# Nanobody recognition of a DUF6318 domain-containing protein

The target is a DUF6318 domain-containing protein from *Mumia flava*.

Target sequence: MPAAAQEQTAEGAAAFVKYWYRLQAHAATTGDTSGLTRASLKNCDPCSLLVDRLNEIYAAGGYYESFPWRPQIVGAKPERKYFVVLTEVSTDSYKFRESSSEPVITVKPKTRHHLFRLRFGTNGWRMLLIANQTRPSA

Starting nanobody, numbered sequentially along the chain: EVQLVESGGGLVQPGGSLRLSCAASGGITSSSQLGWFRQAPGKEREFVAAIKLSGSSPAYADSVKGRFTISADNSKNTAYLQMNSLKPEDTAVYYCAKLILKWADDWGQGTLVTVSS

Nothing here was measured: all structures and effects on binding are a model's predictions.

## Round 1: A104H

The CDR3 substitution A104H sharply decreases predicted affinity. The binder's Ala104 hydrogen-bonds through its backbone to Asn132, on a target strand, whereas the histidine variant cannot be placed reliably. Histidine has the same backbone groups, so a plausible cause is that its ring does not fit where the chains come so close. The starting sequence remains the best design so far.

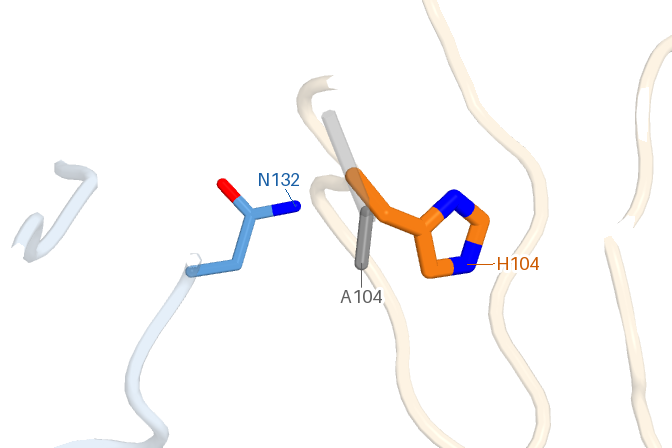
A104H beside target Asn132, with the old side chain in gray, the new one in orange and target residues in blue. Only one of the repeated predictions is pictured each time, with dashes for its possible hydrogen bonds; the text counts only contacts that most of the models share.

## Round 2: S31A/A104L

With S31A in CDR1 and A104L in CDR3, the nanobody is expected to be a much weaker binder, and neither is kept. Alanine removes the hydroxyl that links binder Ser31 to target Glu102, while leucine again adds bulk near target Asn132. No dependable binding geometry emerges. Crowding at position 104 would agree with round 1, but the two effects cannot be separated.

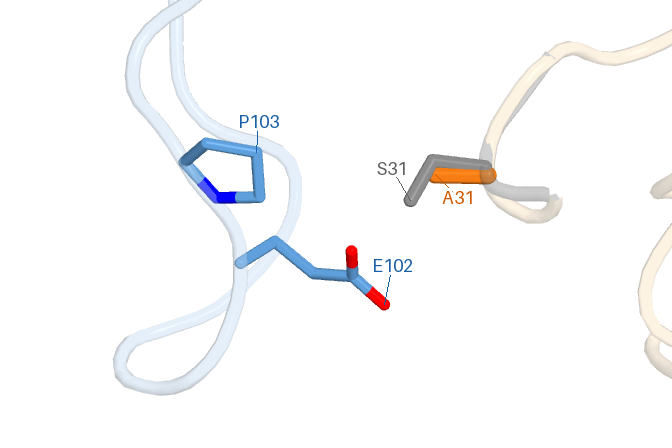
S31A near target Glu102 and Pro103, with the variant overlaid on the earlier design's pose.

## Round 3: D106G

D106G is predicted to weaken binding, so the aspartate stays. Asp106 in CDR3 forms a salt bridge with target Lys110, which glycine only grazes. Nearby, binder Ile100 moves from target Phe96 to Val107, and binder Trp103 settles against target Gln24. The lost charge pair is the simplest explanation, although glycine may also loosen the loop.

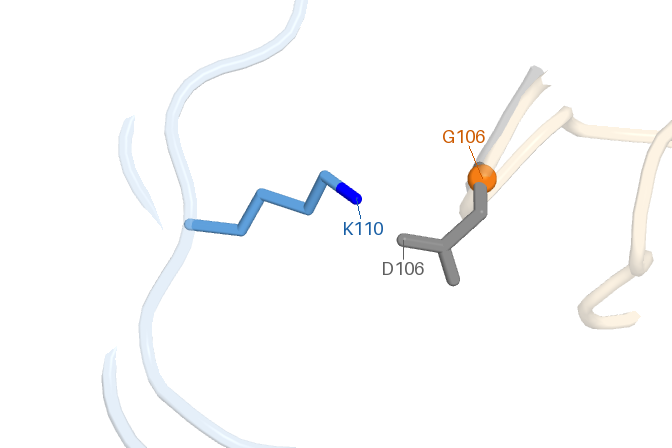
D106G and target Lys110.

## Round 4: L101Y/W103L

The CDR3 pair L101Y/W103L is computed to be highly unfavorable and is set aside. Binder Leu101 normally nestles among the target's helical Leu50 and Leu54 and its loop residues Tyr64 and Phe67. Binder Trp103 occupies a pocket lined by target Trp20, Trp69, His114, Phe116, Ile130 and Ala131, and hydrogen-bonds to Gln24.

The variant's position on the target is uncertain. Tyrosine may be too large or polar for the first site, and leucine offers the second neither a ring nor a hydrogen-bond donor.

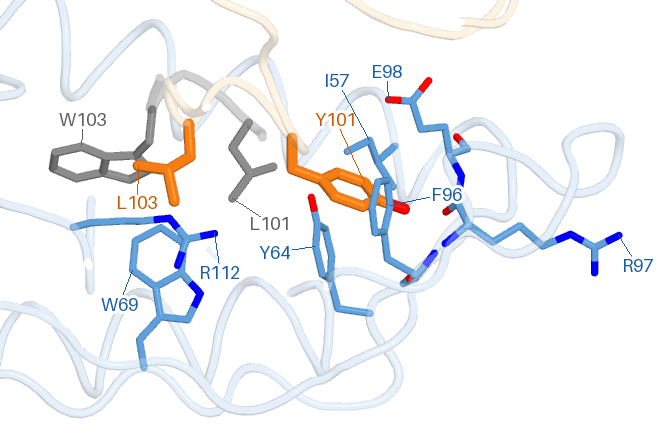
L101Y/W103L overlaid on the earlier design's pose, with target residues including Tyr64, Trp69, Phe96 and Arg112.

## Round 5: I100S/D106S

Predicted affinity falls steeply with I100S/D106S, and the starting design stands. These CDR3 serines replace a hydrophobic contact with target Phe96 and the salt bridge to target Lys110, and the model finds no convincing complex. Round 3 suggests that losing Asp106 contributes, but the share due to Ser100 is unknown.

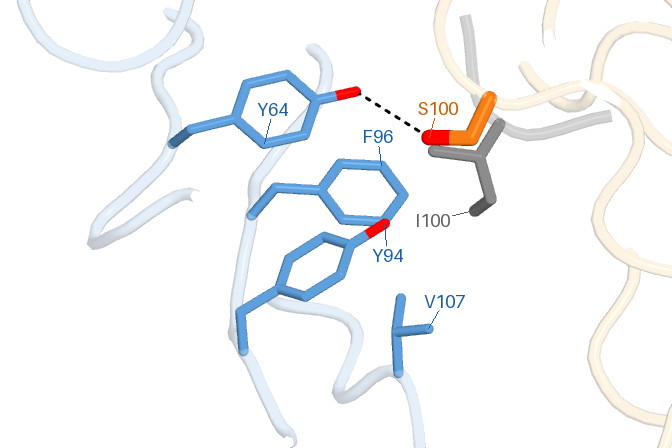
I100S among target Tyr64, Tyr94, Phe96 and Val107.

## Round 6: I100T/K102Y/W103Y

Together, I100T/K102Y/W103Y are predicted to strengthen binding, and this CDR3 variant becomes the best design so far. Binder Thr100 rests against target Trp69 instead of Phe96. Binder Tyr102 keeps the lysine's contacts with target Leu49 and Arg53 and adds a backbone hydrogen bond to Asn132. Binder Tyr103 touches less of the pocket than tryptophan did, but hydrogen-bonds to target Trp20 as well as Gln24.

The gain comes despite lost salt bridges from binder Lys52 to target Glu102 and from binder Asp105 to target Lys110. Removing a positive charge beside target Arg53 may help, though no single substitution can be credited.

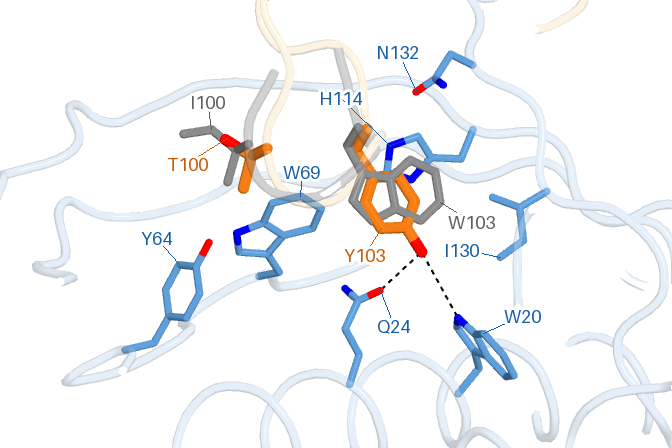
I100T and W103Y with target Trp20, Gln24, Tyr64, Trp69, His114, Ile130 and Asn132.

## Round 7: S31R/A59L

Adding S31R/A59L greatly decreases predicted affinity, so both are dropped. Locally they look attractive: Arg31 in CDR1 forms a salt bridge with target Glu102, and Leu59 in CDR2 leans on target Leu49, which alanine scarcely reached.

However, position 31 leaves target Glu98, and binder Arg45, Ser57 and Thr100 lose their respective contacts with target Thr134, Glu56 and Trp69. The larger side chains may gain their contacts at the expense of the overall fit.

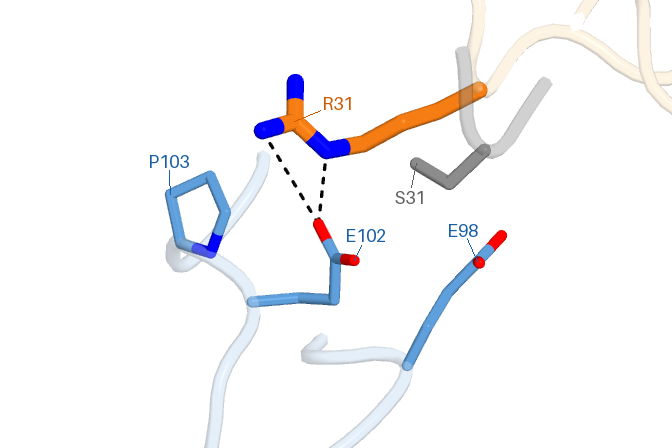
S31R near target Glu98, Glu102 and Pro103.

## Round 8: S31V/A104E

S31V/A104E is expected to make a far weaker binder and is not carried forward. Binder Val31 touches target Glu98 but no longer Glu102, and framework Arg45 parts from target Thr134. Binder Glu104 retains alanine's contacts with target Asn132.

These small differences do not explain so large a drop. One possibility is that glutamate, like the other larger residues at position 104, is hard to accommodate.

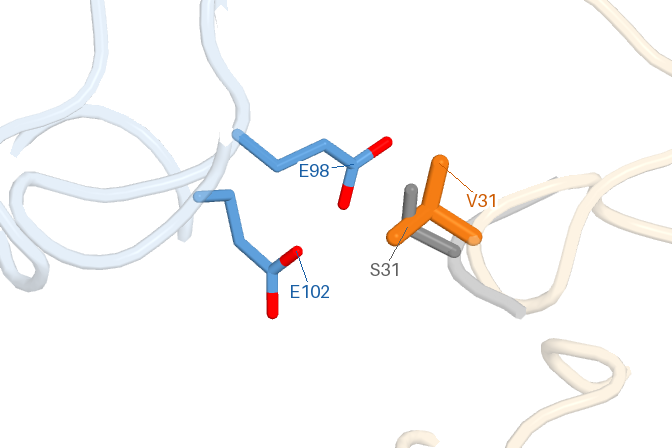
S31V beside target Glu98 and Glu102.

## Round 9: D105E

Although chemically conservative, D105E is computed to be strongly unfavorable, and Asp105 is retained. This CDR3 aspartate lies against target Lys110 and forms a salt bridge with Arg112, while glutamate forms salt bridges with both. The contacts therefore do not account for the result. The longer, more flexible side chain may simply fit less well, and an added charge pair is no guarantee of improvement.

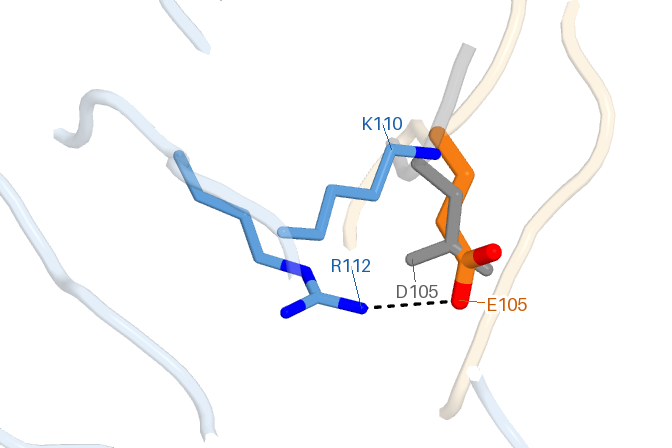
D105E with target Lys110 and Arg112.

## Round 10: T100I

The reversion T100I leaves predicted affinity essentially unchanged, and the best design so far keeps its threonine. Binder Thr100 touches target Trp69, whereas isoleucine reaches Tyr64 and Val107. Either β-branched residue seems acceptable in this part of CDR3, which suggests that the gain in round 6 came from the other substitutions.

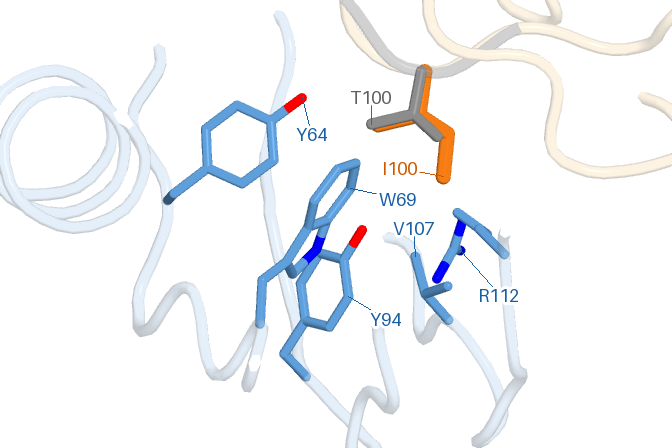
T100I among target Tyr64, Trp69, Tyr94, Val107 and Arg112.

## Round 11: Y103F

Y103F decreases predicted affinity and is rejected. The binder's phenylalanine preserves the ring contacts with target Gln24, Trp69, His114 and Ile130, but has no hydroxyl to hydrogen-bond with Trp20 and Gln24. Since only that group differs, the pocket appears to prefer an aromatic residue that can also satisfy its polar lining.

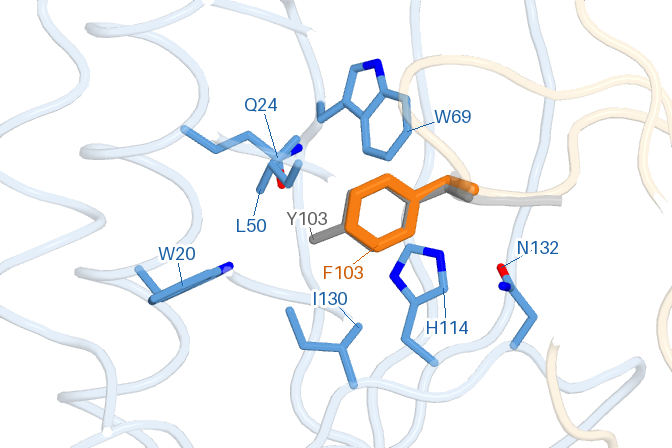
Y103F with target Trp20, Gln24, Leu50, Trp69, His114, Ile130 and Asn132.

## Round 12: S57A/Y103R

Combining S57A with Y103R is predicted to weaken binding severely, and neither is adopted. Alanine removes the CDR2 hydroxyl that hydrogen-bonds to target Glu56. Arginine can donate hydrogen bonds, but would bring a charge into the largely nonpolar pocket that holds binder Tyr103. Either could contribute, and the modelled complex is too uncertain to show new contacts.

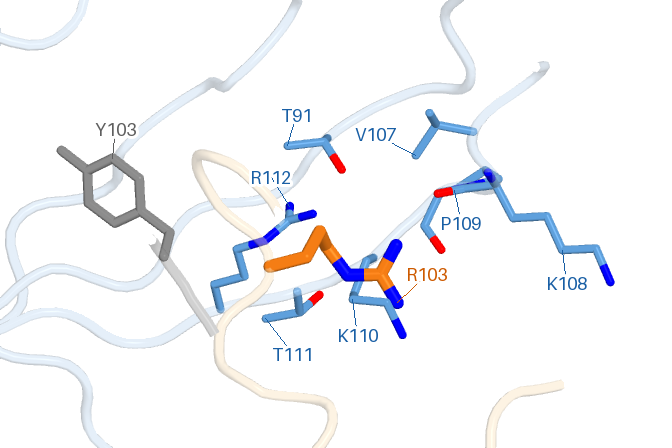
Y103R overlaid on the earlier design's pose, near target Thr91 and the stretch from Val107 to Arg112.

## Round 13: S31N/Y103F/D106R

The variant S31N/Y103F/D106R is expected to be a much weaker binder and is discarded. Binder Asn31 exchanges contacts with target Glu98 and Glu102 for a backbone-mediated hydrogen bond with Arg53. Binder Phe103 again lacks the pocket hydrogen bonds, and Arg106 replaces the salt bridge to target Lys110 with a glancing contact between like charges.

Binder Tyr102 also loses its hold on target Arg53 and Asn132. The result plausibly compounds the penalties seen in rounds 3 and 11.

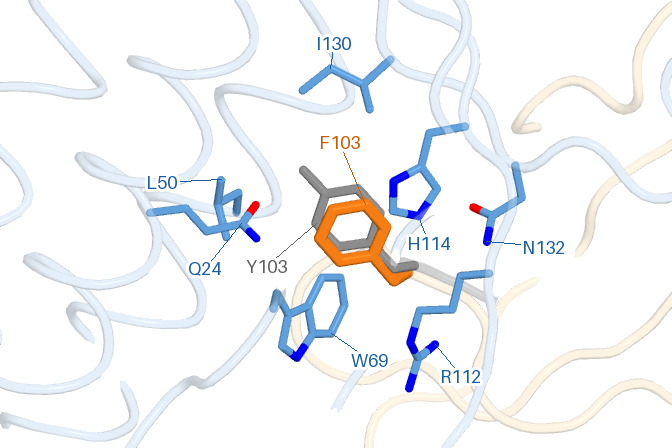
Y103F with target Gln24, Leu50, Trp69, Arg112, His114, Ile130 and Asn132.

## Round 14: L101V/Y102R

L101V/Y102R brings a large decrease in predicted affinity, leaving the best design so far unchanged. The variant has no trustworthy bound arrangement. Valine may be too short to span the target patch of Leu50, Leu54, Tyr64 and Phe67 as binder Leu101 does. Arginine at binder position 102 would restore a positive charge near target Arg53, although the starting design tolerated lysine there.

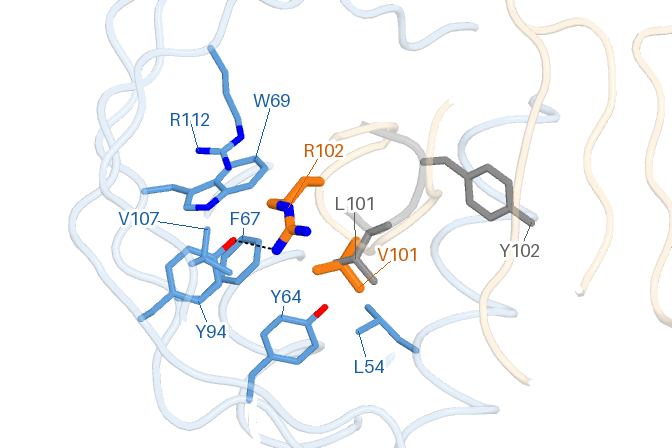
L101V/Y102R with target residues including Leu54, Tyr64, Phe67, Trp69 and Arg112.

## Round 15: Y102Q/A104D

Y102Q/A104D is computed to be very unfavorable and goes no further. The nanobody shifts on the target. Its Gln102 meets target Trp69 instead of Leu49 and Arg53, and its Asp104 forms a salt bridge with target Arg112. Both positions give up their backbone hydrogen bonds to target Asn132, which now pairs with binder Tyr103. The new charge pair apparently cannot compensate for displacing CDR3.

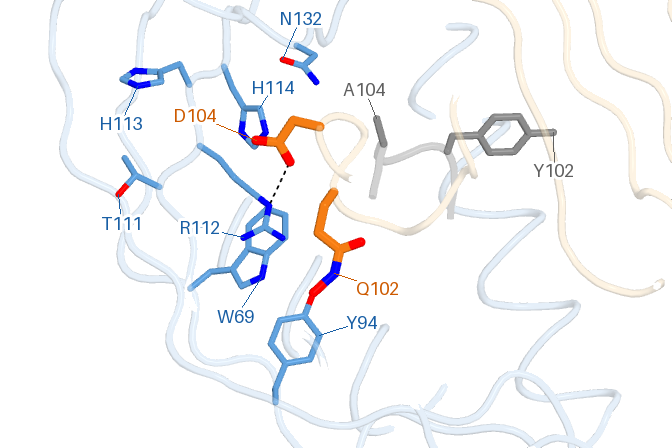
Y102Q/A104D with the old binder overlaid on the new pose, near target residues including Trp69, Arg112, His114 and Asn132.

## Round 16: S32T/Y103W

With S32T/Y103W, predicted affinity increases, giving a new best design so far. Position 32 in CDR1 makes no lasting target contact as either serine or threonine. The restored Trp103 gives up tyrosine's hydrogen bond to target Trp20 but keeps the one to Gln24, and extends its reach to Leu50, Phe116 and Ala131. Binder Leu101 meanwhile loses touch with target Leu50.

Fuller occupation of the pocket is the likely reason, though an indirect effect of Thr32 cannot be excluded. This also points to K102Y as the useful part of round 6.

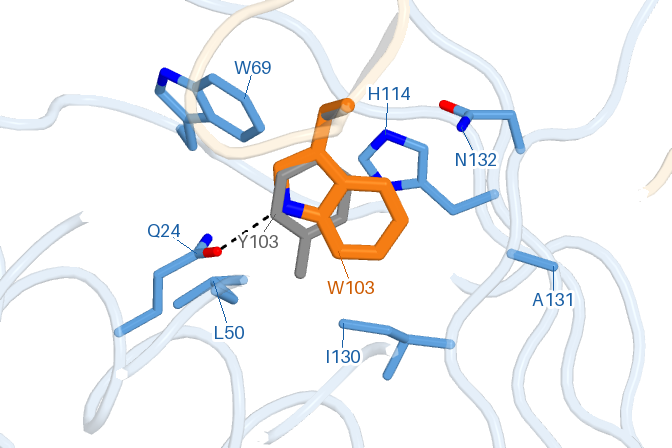
Y103W with target Gln24, Leu50, Trp69, His114, Ile130, Ala131 and Asn132.

## Round 17: Y102I

Y102I is predicted to strengthen binding and is carried forward. Binder Tyr102 lay against target Leu49 and Arg53. Isoleucine instead tucks among Pro46, Leu49 and Leu50 on the target helix and Ile130 on a strand, while preserving the backbone hydrogen bond to Asn132. A compact, branched hydrocarbon seems to suit this nonpolar recess better than a phenol ring.

Target Arg53 gains binder Gln33 and Ser57 as partners, and its close approach to the like-charged binder Lys52 disappears. Binder Ser31 and Thr100 lose their contacts with target Glu98 and Trp69, respectively.

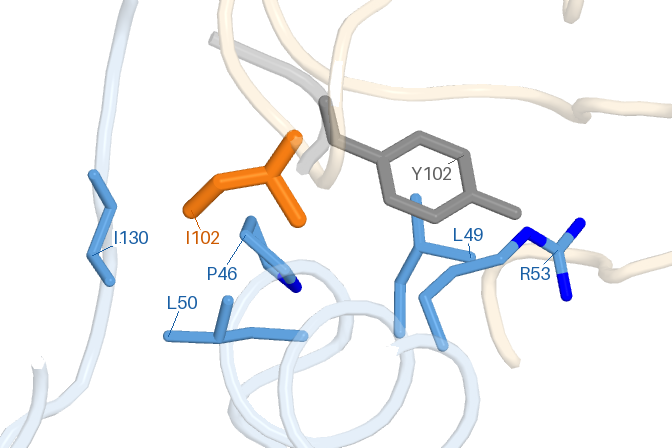
Y102I among target Pro46, Leu49, Leu50, Arg53 and Ile130.

## The resulting design

The best design overall is that of round 17. It differs from the start by S32T/I100T/K102I, has a confidently modelled interface and is expected to be a much stronger binder.

Final sequence: EVQLVESGGGLVQPGGSLRLSCAASGGITSSTQLGWFRQAPGKEREFVAAIKLSGSSPAYADSVKGRFTISADNSKNTAYLQMNSLKPEDTAVYYCAKLTLIWADDWGQGTLVTVSS

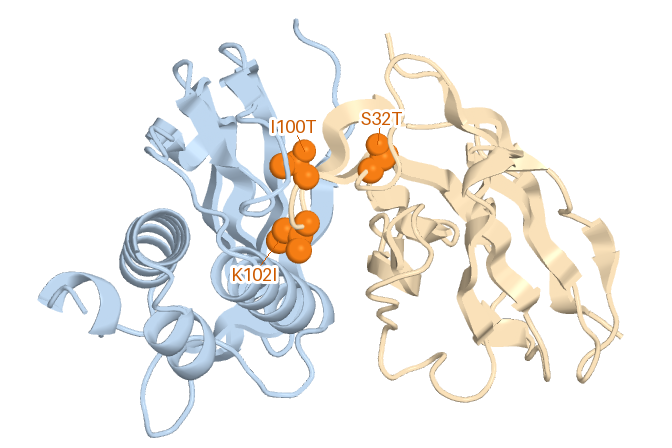
The whole final complex, with the target in pale blue, the binder in pale orange and side chains that differ from the start as orange spheres.

## What this target wants from a binder

The predictions favor a hydrophobic CDR3 core at binder positions 101 to 103. Leu101 covers target Leu50, Leu54, Tyr64 and Phe67, and Ile102 fits between the target helix and Ile130. Position 103 calls for a large aromatic residue able to hydrogen-bond to target Gln24: tryptophan appears best, tyrosine serves, and phenylalanine falls short of tyrosine.

Around this core, the predictions favor a small Ala104 against target Asn132, and aspartates at binder positions 105 and 106 near target Lys110 and Arg112, although Asp106 makes no contact in the final model. Position 100 accepts threonine or isoleucine. Supporting contacts join binder Glu44 to target Arg117, Phe47 to Leu49, Lys52 to Glu98, and Ser57 to Glu56.

The predictions argue against enlarging Ala104, lengthening Asp105 or removing the charge of Asp106. Replacements of Ser31 or Leu101, and nonaromatic residues at position 103, also fare poorly, but were tried only alongside other substitutions. Added salt bridges repeatedly fail to raise predicted affinity, whereas the clearest gain comes from fitting a nonpolar side chain to a nonpolar recess.